The target was a BrnT family toxin from an unclassified Treponema.

Target sequence: MTRVFEFDPEKDAINWQKHGIHLSTAALIFNDPMRIERRDDSEGNTSGEERRQTLGKAGKVLFVVYTERGEITRLIMARPATGQEKRSYYGNDPNNAGSWTKAD

Starting nanobody, numbered sequentially along the chain: EVQLVESGGGVVQPGGSLRLSCAASGFTISDYYMYWYRQAAGIERELIAYITPGGITAYVDSVKGRFTISRDNSENTMYLQMNSLRAEDTGLYYCARLNITANGRFPLDDDYAHWGQGTLVTVSS

Backbone model:
């Protein structure tokens, strides 16, 4: 019922220092009914796990990379959304260049 | 019952120092993520520093090098040492416990965070 999150504590500290975003704060976007997502096909995704990229709002629009293992949502990184990503989130990208879809 | 009580706020001149305390009861502070927030008039609360169960600390850029978070587990108390204070540091300072375990795992529910009442810091000439 309630979604459970996890993150690596050392990565969280690095993420806040690099991006100004706690991964615990990033979890809040999973309560955003307008959240959109896509598969993470980046070259940096070497884990063998299916990672996803998601855009959602928690005060501001955030870009979050995550994966799911059963009932647990593992947060990998988070940052503020770029201008292009905000346009996608708000529905102002007629080409859907990022191939985003509604989450959940 | 979980309780957090901040103290140590006061009036200080620019360049001065203060040490804030966050006395905790009802839980062991070293088991949880512990946070300091501040709130200036008319602005949303801002996270400024935290300490993890494993002792990892992090700071917002505006206080880095001036503020130091620490804890004394025998006193079940967290501290914020504030040096080189500036007028823009004026505000109500809160400590908080988030319901996050040492391995970074947490449910996102209504009991996610517990807050203290705040202690006022005023930096003025």
């Amino acid at each position: 019922m309630t979604r459970v999150f996890e993150f690596d504590p050392e990565k969280d500290a690095i993420n806040w220092q690099k991006h100004g975003i706690h991964l615990s704060t990033a979890a809040l976007i999973f309560n955003d009914p307008m959240r959109i997502e896509r598969r993470d096909d980046s070259e940096g995704n070497t884990s063998g796990e299916e990672r996803r990229q998601t855009l959602g709002k928690a005060g501001k629009v955030l870009f979050v990379v995550y994966t799911e293992r059963g009932e647990i949502t593992r947060l990998i990184m988070a940052r503020p959304a770029t201008g292009q990503e905000k346009r996608s989130y708000y529905g102002n990208d007629p080409n859907n260049a990022g191939s985003w879809t509604k989450a959940d | 019952e979980v309780q957090l009580v901040e103290s140590g706020g006061g009036v200080v001149q620019p360049g001065g120092s203060l040490r804030l305390s966050c006395a905790a009861s009802g839980f062991t502070i070293s088991d949880y993520y512990m946070y300091w927030y501040r709130q200036a008039a008319g602005i949303e609360r801002e996270l400024i520093a935290y300490i993890t169960p494993g002792g990892i600390t992090a700071y917002v850029d505006s206080v880095k090098g001036r503020f130091t978070i620490s804890r004394d587990n025998s006193e079940n108390t967290m501290y914020l040492q504030m040096n080189s204070l500036r007028a823009e540091d004026t505000g109500l300072y809160y400590c908080a416990r988030l319901n996050i375990t040492a391995n970074g795992r947490f449910p996102l529910d209504d009991d996610y965070a517990h807050w203290g009442q705040g202690t006022l810091v005023t930096v003025s000439s």

All structures and outcomes here were computed, and none was confirmed by experiment.

The first design made the replacement F106->V in the binder's CDR3 loop. F106 had lain against the target's F5, F7, S24 and A27, sharing a backbone hydrogen bond with F5. In terms of predicted binding, this was a large step backward from the baseline, the best design so far. The variant could not be placed reliably, probably because a short, branched valine could not cover the surface that the ring had.

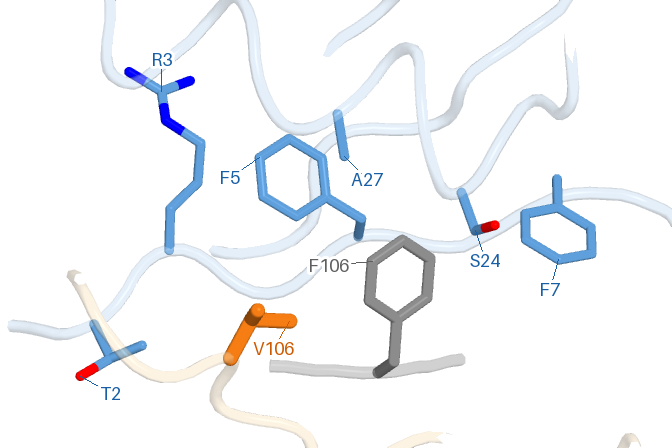
F106->V overlaid on the earlier pose near target F5, F7, S24 and A27, with the old side chain gray, the new one orange and target residues blue. Here and below, any dashes link polar atoms that lie close in one sampled model; a bond that most other predictions lack is treated as absent in the text.

The next replacement was A102->M in CDR3, where alanine had only grazed the target's P9. The predicted effect on binding was negligible, and the baseline stood. Methionine found no lasting contact, so its extra length apparently went unused.

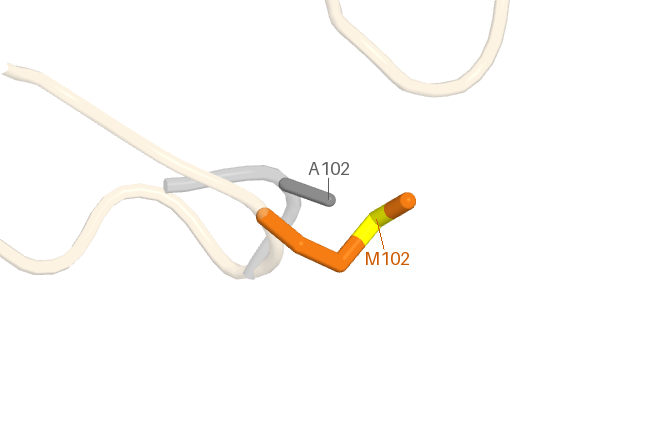
A102->M, with no target residue close enough to draw.

The same alanine, at the edge of the target's P9, was then changed by A102->V. As modeled, this appeared to leave binding about the same, and it was not kept. Valine also just brushed P9, suggesting that this position contributed little.

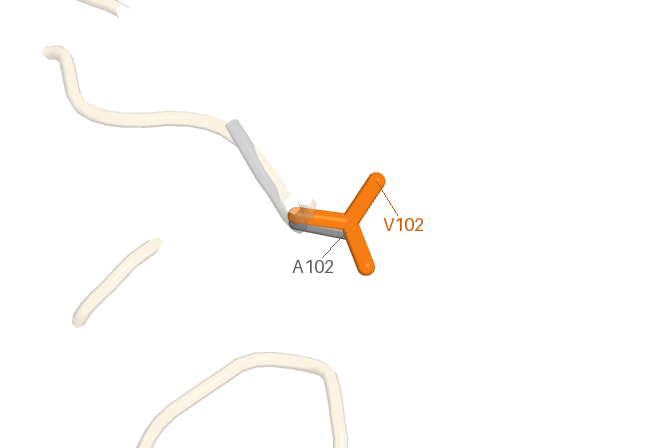
A102->V, with no target residue within drawing range.

In CDR1, Y33->V replaced a tyrosine that had rested on the target's F7. Predicted binding suffered badly. No dependable arrangement of the complex emerged, and the likely cost was the contact between two aromatic rings.

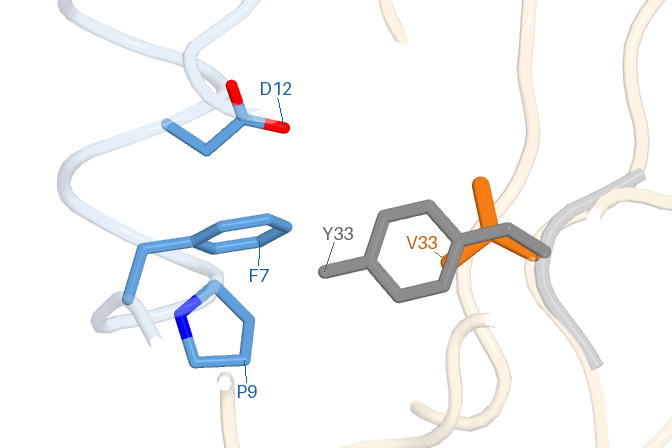
Y33->V overlaid on the earlier pose, beside target F7, P9 and D12.

In CDR2, Y50->W replaced a tyrosine that had hydrogen-bonded to the target's D12 and pressed against its W16 and H22. The predicted grip tightened, and this design became the baseline. Tryptophan kept both ring contacts without the hydrogen bond, while the binder's D109 gained a contact with the target's T2. A broader aromatic face may have been worth more here than the polar bond.

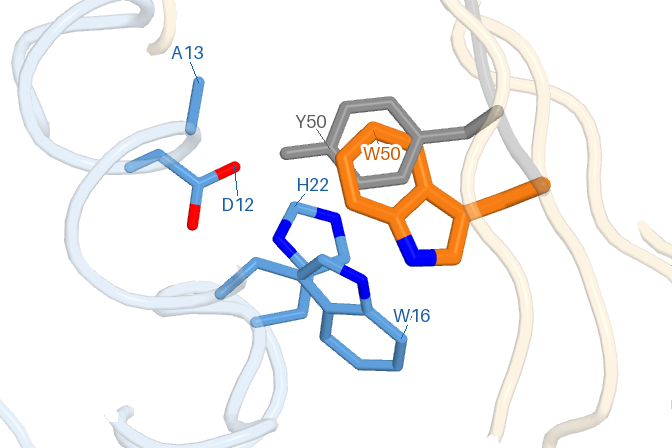
Y50->W among target D12, A13, W16 and H22.

D109->F then altered the CDR3 aspartate that had just come to touch the target's T2. With this replacement, the target was expected to be held far more weakly. The binding geometry became uncertain. One small contact hardly explained so much, though the loop may have tolerated a large hydrophobic group poorly.

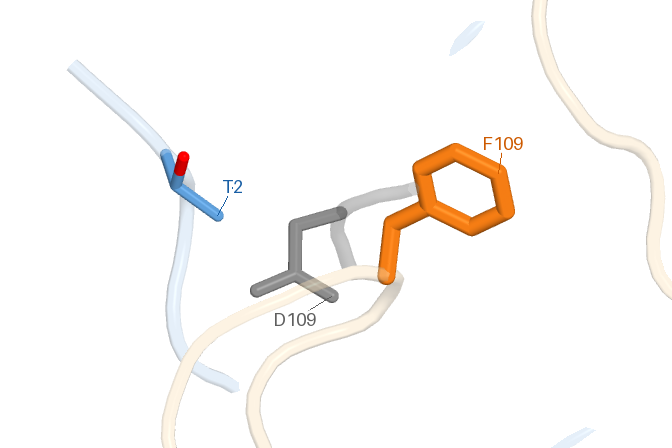
D109->F beside target T2.

One design combined Y35->W, Y59->K, R105->S and D109->E. The binder's Y35 had touched and hydrogen-bonded to target H22, Y59 had grazed target W16, and D109 had met target T2. R105 had lain along the target's V4, E6 and I72, forming a salt bridge with E6. For computed binding, the set was a major setback, and it gave no trustworthy placement. Losing the salt bridge was a plausible cause, but no single replacement could be blamed.

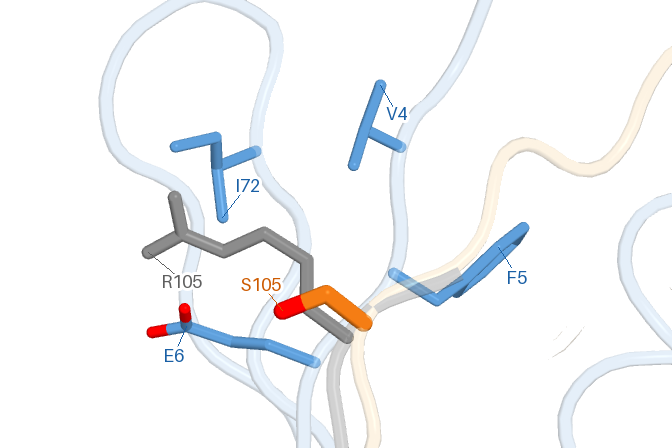
R105->S near target V4, F5, E6 and I72.

P107->S replaced a CDR3 proline that had skimmed the target's T2, R3 and V4. The prediction was unfavorable. Serine still brushed R3 and V4, but the binder's neighboring L108 lost its backbone hydrogen bond with target R3. Proline restricts the backbone, and in this version of the loop it may have helped align that bond.

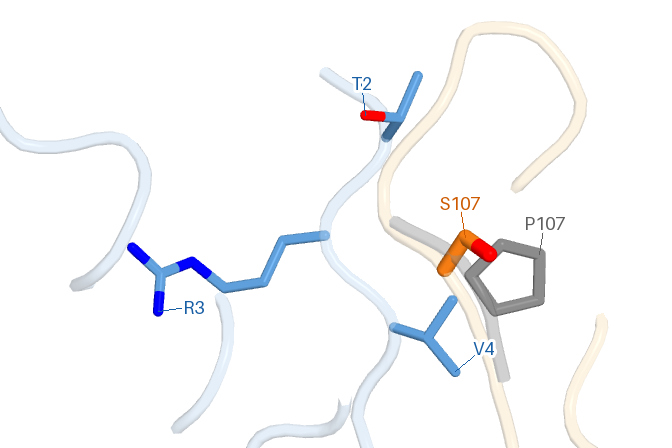
P107->S alongside target T2, R3 and V4.

Another design joined A58->V, I100->F, G104->H and Y112->W. The binder's A58 had touched target W16, I100 had touched target F7, G104 had shared a backbone hydrogen bond with F7, and Y112 had bonded to the backbone of target S24. Modeled together, the replacements appeared to impair binding severely, leaving no credible pose. Every side chain had grown, so crowding was a reasonable guess, although its source could not be isolated.

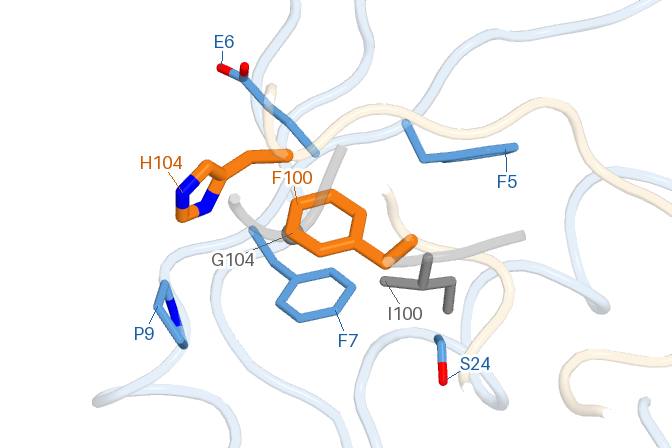
G104->H and I100->F near target F5, E6, F7, P9 and S24.

L108->F changed a CDR3 leucine that had nestled against the target's F5, A27 and L28 while its backbone bonded to target R3. Computed binding fell sharply, and the baseline still carried only Y50->W. The variant had no reliable pose, so there were no new contacts to explain the loss. Perhaps the loop, as it then stood, could not seat the ring.

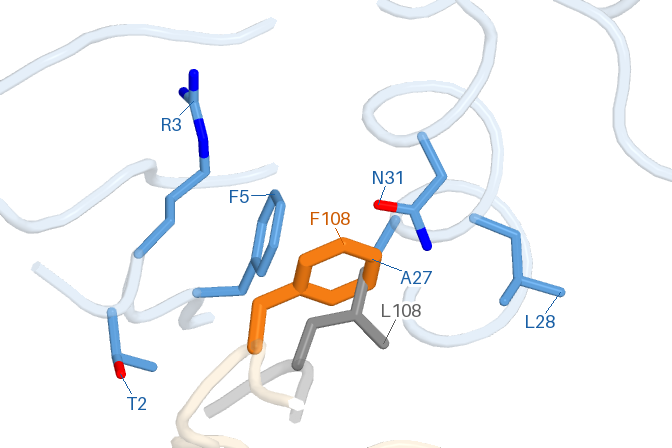
L108->F near target R3, F5, A27 and L28.

The following design combined I29->V, N99->A, P107->S and L108->F. The binder's I29 and N99 had made no steady target contact, P107 had skimmed target T2, R3 and V4, and L108 had the contacts just described. The predicted grip tightened, and all four replacements entered the baseline. S107 lay against target V4, and F108 against target F5, A27 and L28, without the backbone bond to R3. The binder's R105 and D109 lost their contacts with target I72 and T2, respectively.

Two replacements that had each hurt alone thus belonged to a better design. Serine or A99 might have let CDR3 settle around the larger ring, but no variant showed which partnership mattered.

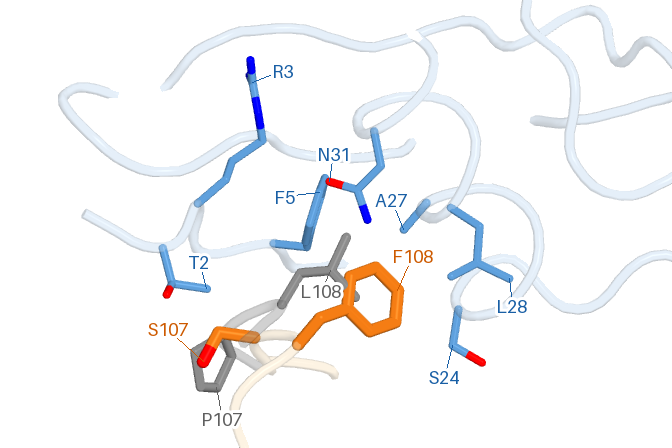
L108->F and P107->S near target R3, F5, A27 and L28.

Y112->F removed the hydroxyl from a CDR3 tyrosine that by now only grazed the target's S24. The target was predicted to be held about equally tightly, and tyrosine stayed. Phenylalanine made no steady contact, suggesting that the hydroxyl mattered little in this baseline.

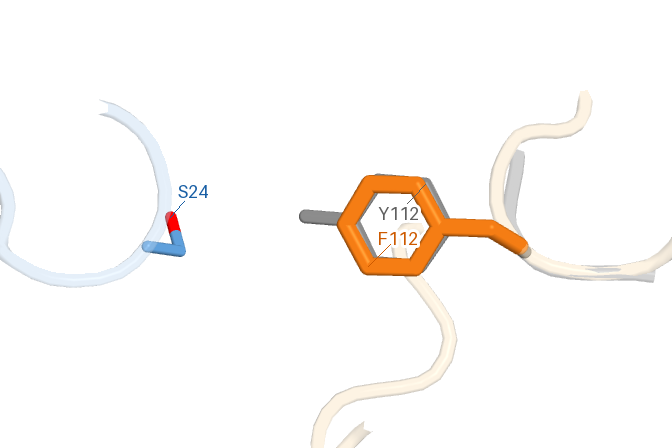
Y112->F beside target S24.

A113->D put a negative charge at a CDR3 position with no lasting target contact. In predicted binding it was neither a clear gain nor a clear loss, and it was not carried forward. Aspartate also stayed off the target, which probably explained the indifference.

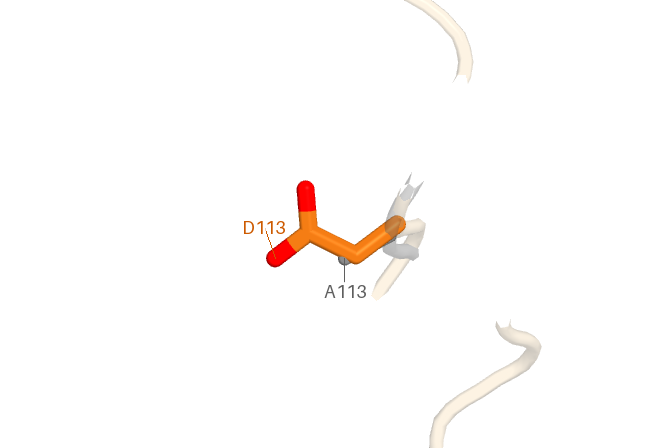
A113->D, with no target residue near enough to show.

W50->T exchanged the CDR2 tryptophan lying against the target's W16 and H22 for a small polar residue. The computed result was strongly unfavorable, and the binder could not be positioned with confidence. The order of tryptophan, then tyrosine, then threonine suggested that this site rewarded aromatic surface.

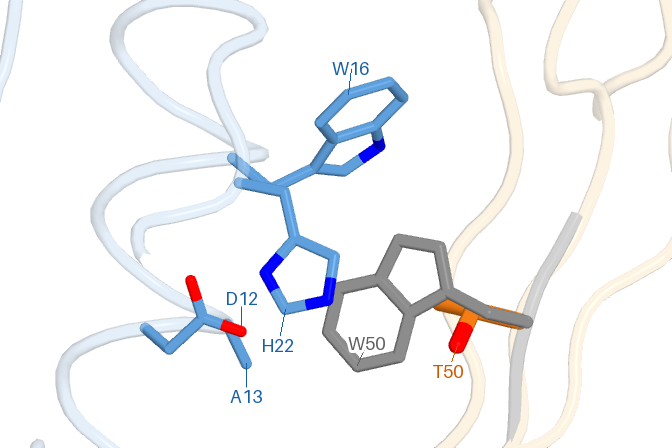
W50->T overlaid on the earlier pose, among target D12, A13, W16 and H22.

F108->I replaced the binder's ring on the target's F5, A27 and L28. In the model, this appeared to impair binding. Isoleucine reached the same three residues, and the binder's R105 regained target I72, so the contacts alone did not explain the decline. A flat ring may have fitted this version of the loop better than a branched chain.

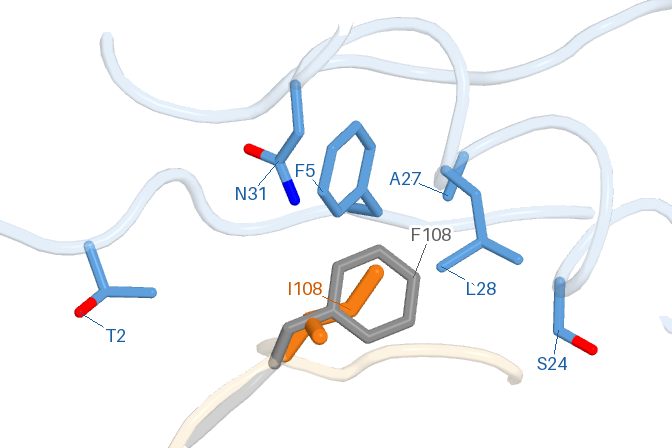
F108->I near target F5, A27, L28 and N31.

L98->F changed a leucine near the start of CDR3 that had no steady contact with the target. Predicted binding improved, and the design became the baseline. Phenylalanine made no steady contact either, so any benefit was presumably indirect, perhaps through better support of the loop.

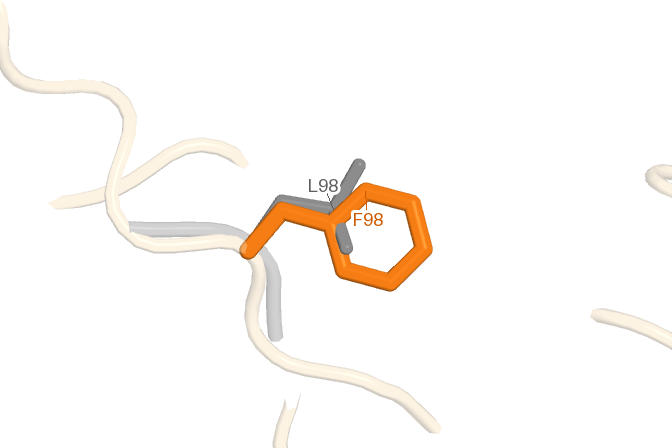
L98->F, with no target residue close enough to draw.

F106->I replaced the binder's ring on target F5, F7, S24 and A27, at the position whose backbone bonded to F5. The predicted grip loosened greatly, and no convincing pose remained. Isoleucine fared as valine had, suggesting that a hydrophobic but branched side chain could not stand in for the ring.

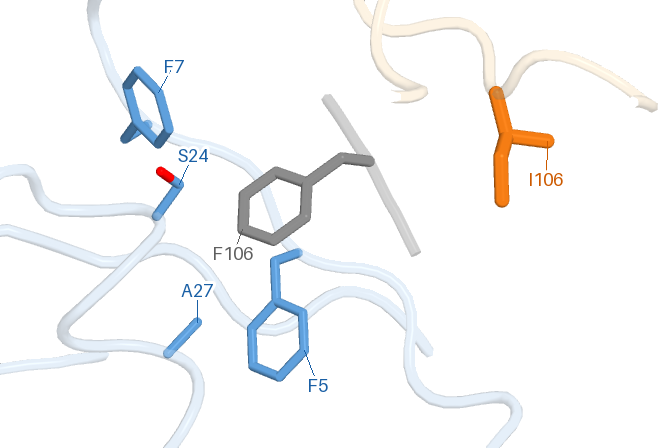
F106->I overlaid on the earlier pose, near target F5, F7, S24 and A27.

The best design overall carried I29->V, Y50->W, L98->F, N99->A, P107->S and L108->F. It was predicted to bind far better than the starting nanobody, with a confidently modeled interface.

Final sequence: EVQLVESGGGVVQPGGSLRLSCAASGFTVSDYYMYWYRQAAGIERELIAWITPGGITAYVDSVKGRFTISRDNSENTMYLQMNSLRAEDTGLYYCARFAITANGRFSFDDDYAHWGQGTLVTVSS

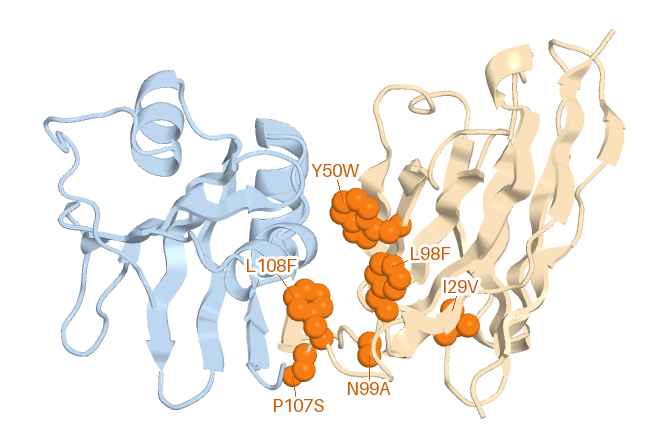
The final complex, with the target pale blue, the binder pale orange and side chains that differ from the start as orange spheres.

The predictions favored aromatic side chains on two patches of the target. At the first, the binder's F106 and F108 together covered target F5, F7, S24, A27 and L28, while its Y33 and I100 also met F7. Binder G104 and F106 paired with the target's backbone at F7 and F5, S107 bonded to the backbone of target R3, and R105 supplied a positive charge for target E6. At the second patch, target W16 and H22 favored a broad ring at binder position 50, with Y33 and Y35 beside H22 and A58, Y59 and V60 beside W16.

Away from direct contact, the predictions preferred phenylalanine at binder position 98 and were indifferent to the single replacements tried at 102, 112 and 113. They argued against trading the rings at 33, 50, 106 or 108 for smaller, beta-branched side chains, against phenylalanine at 109, and against enlarging several contact residues at once. S107 and F108 were favored when introduced together with V29 and A99, and neither was favored when introduced alone.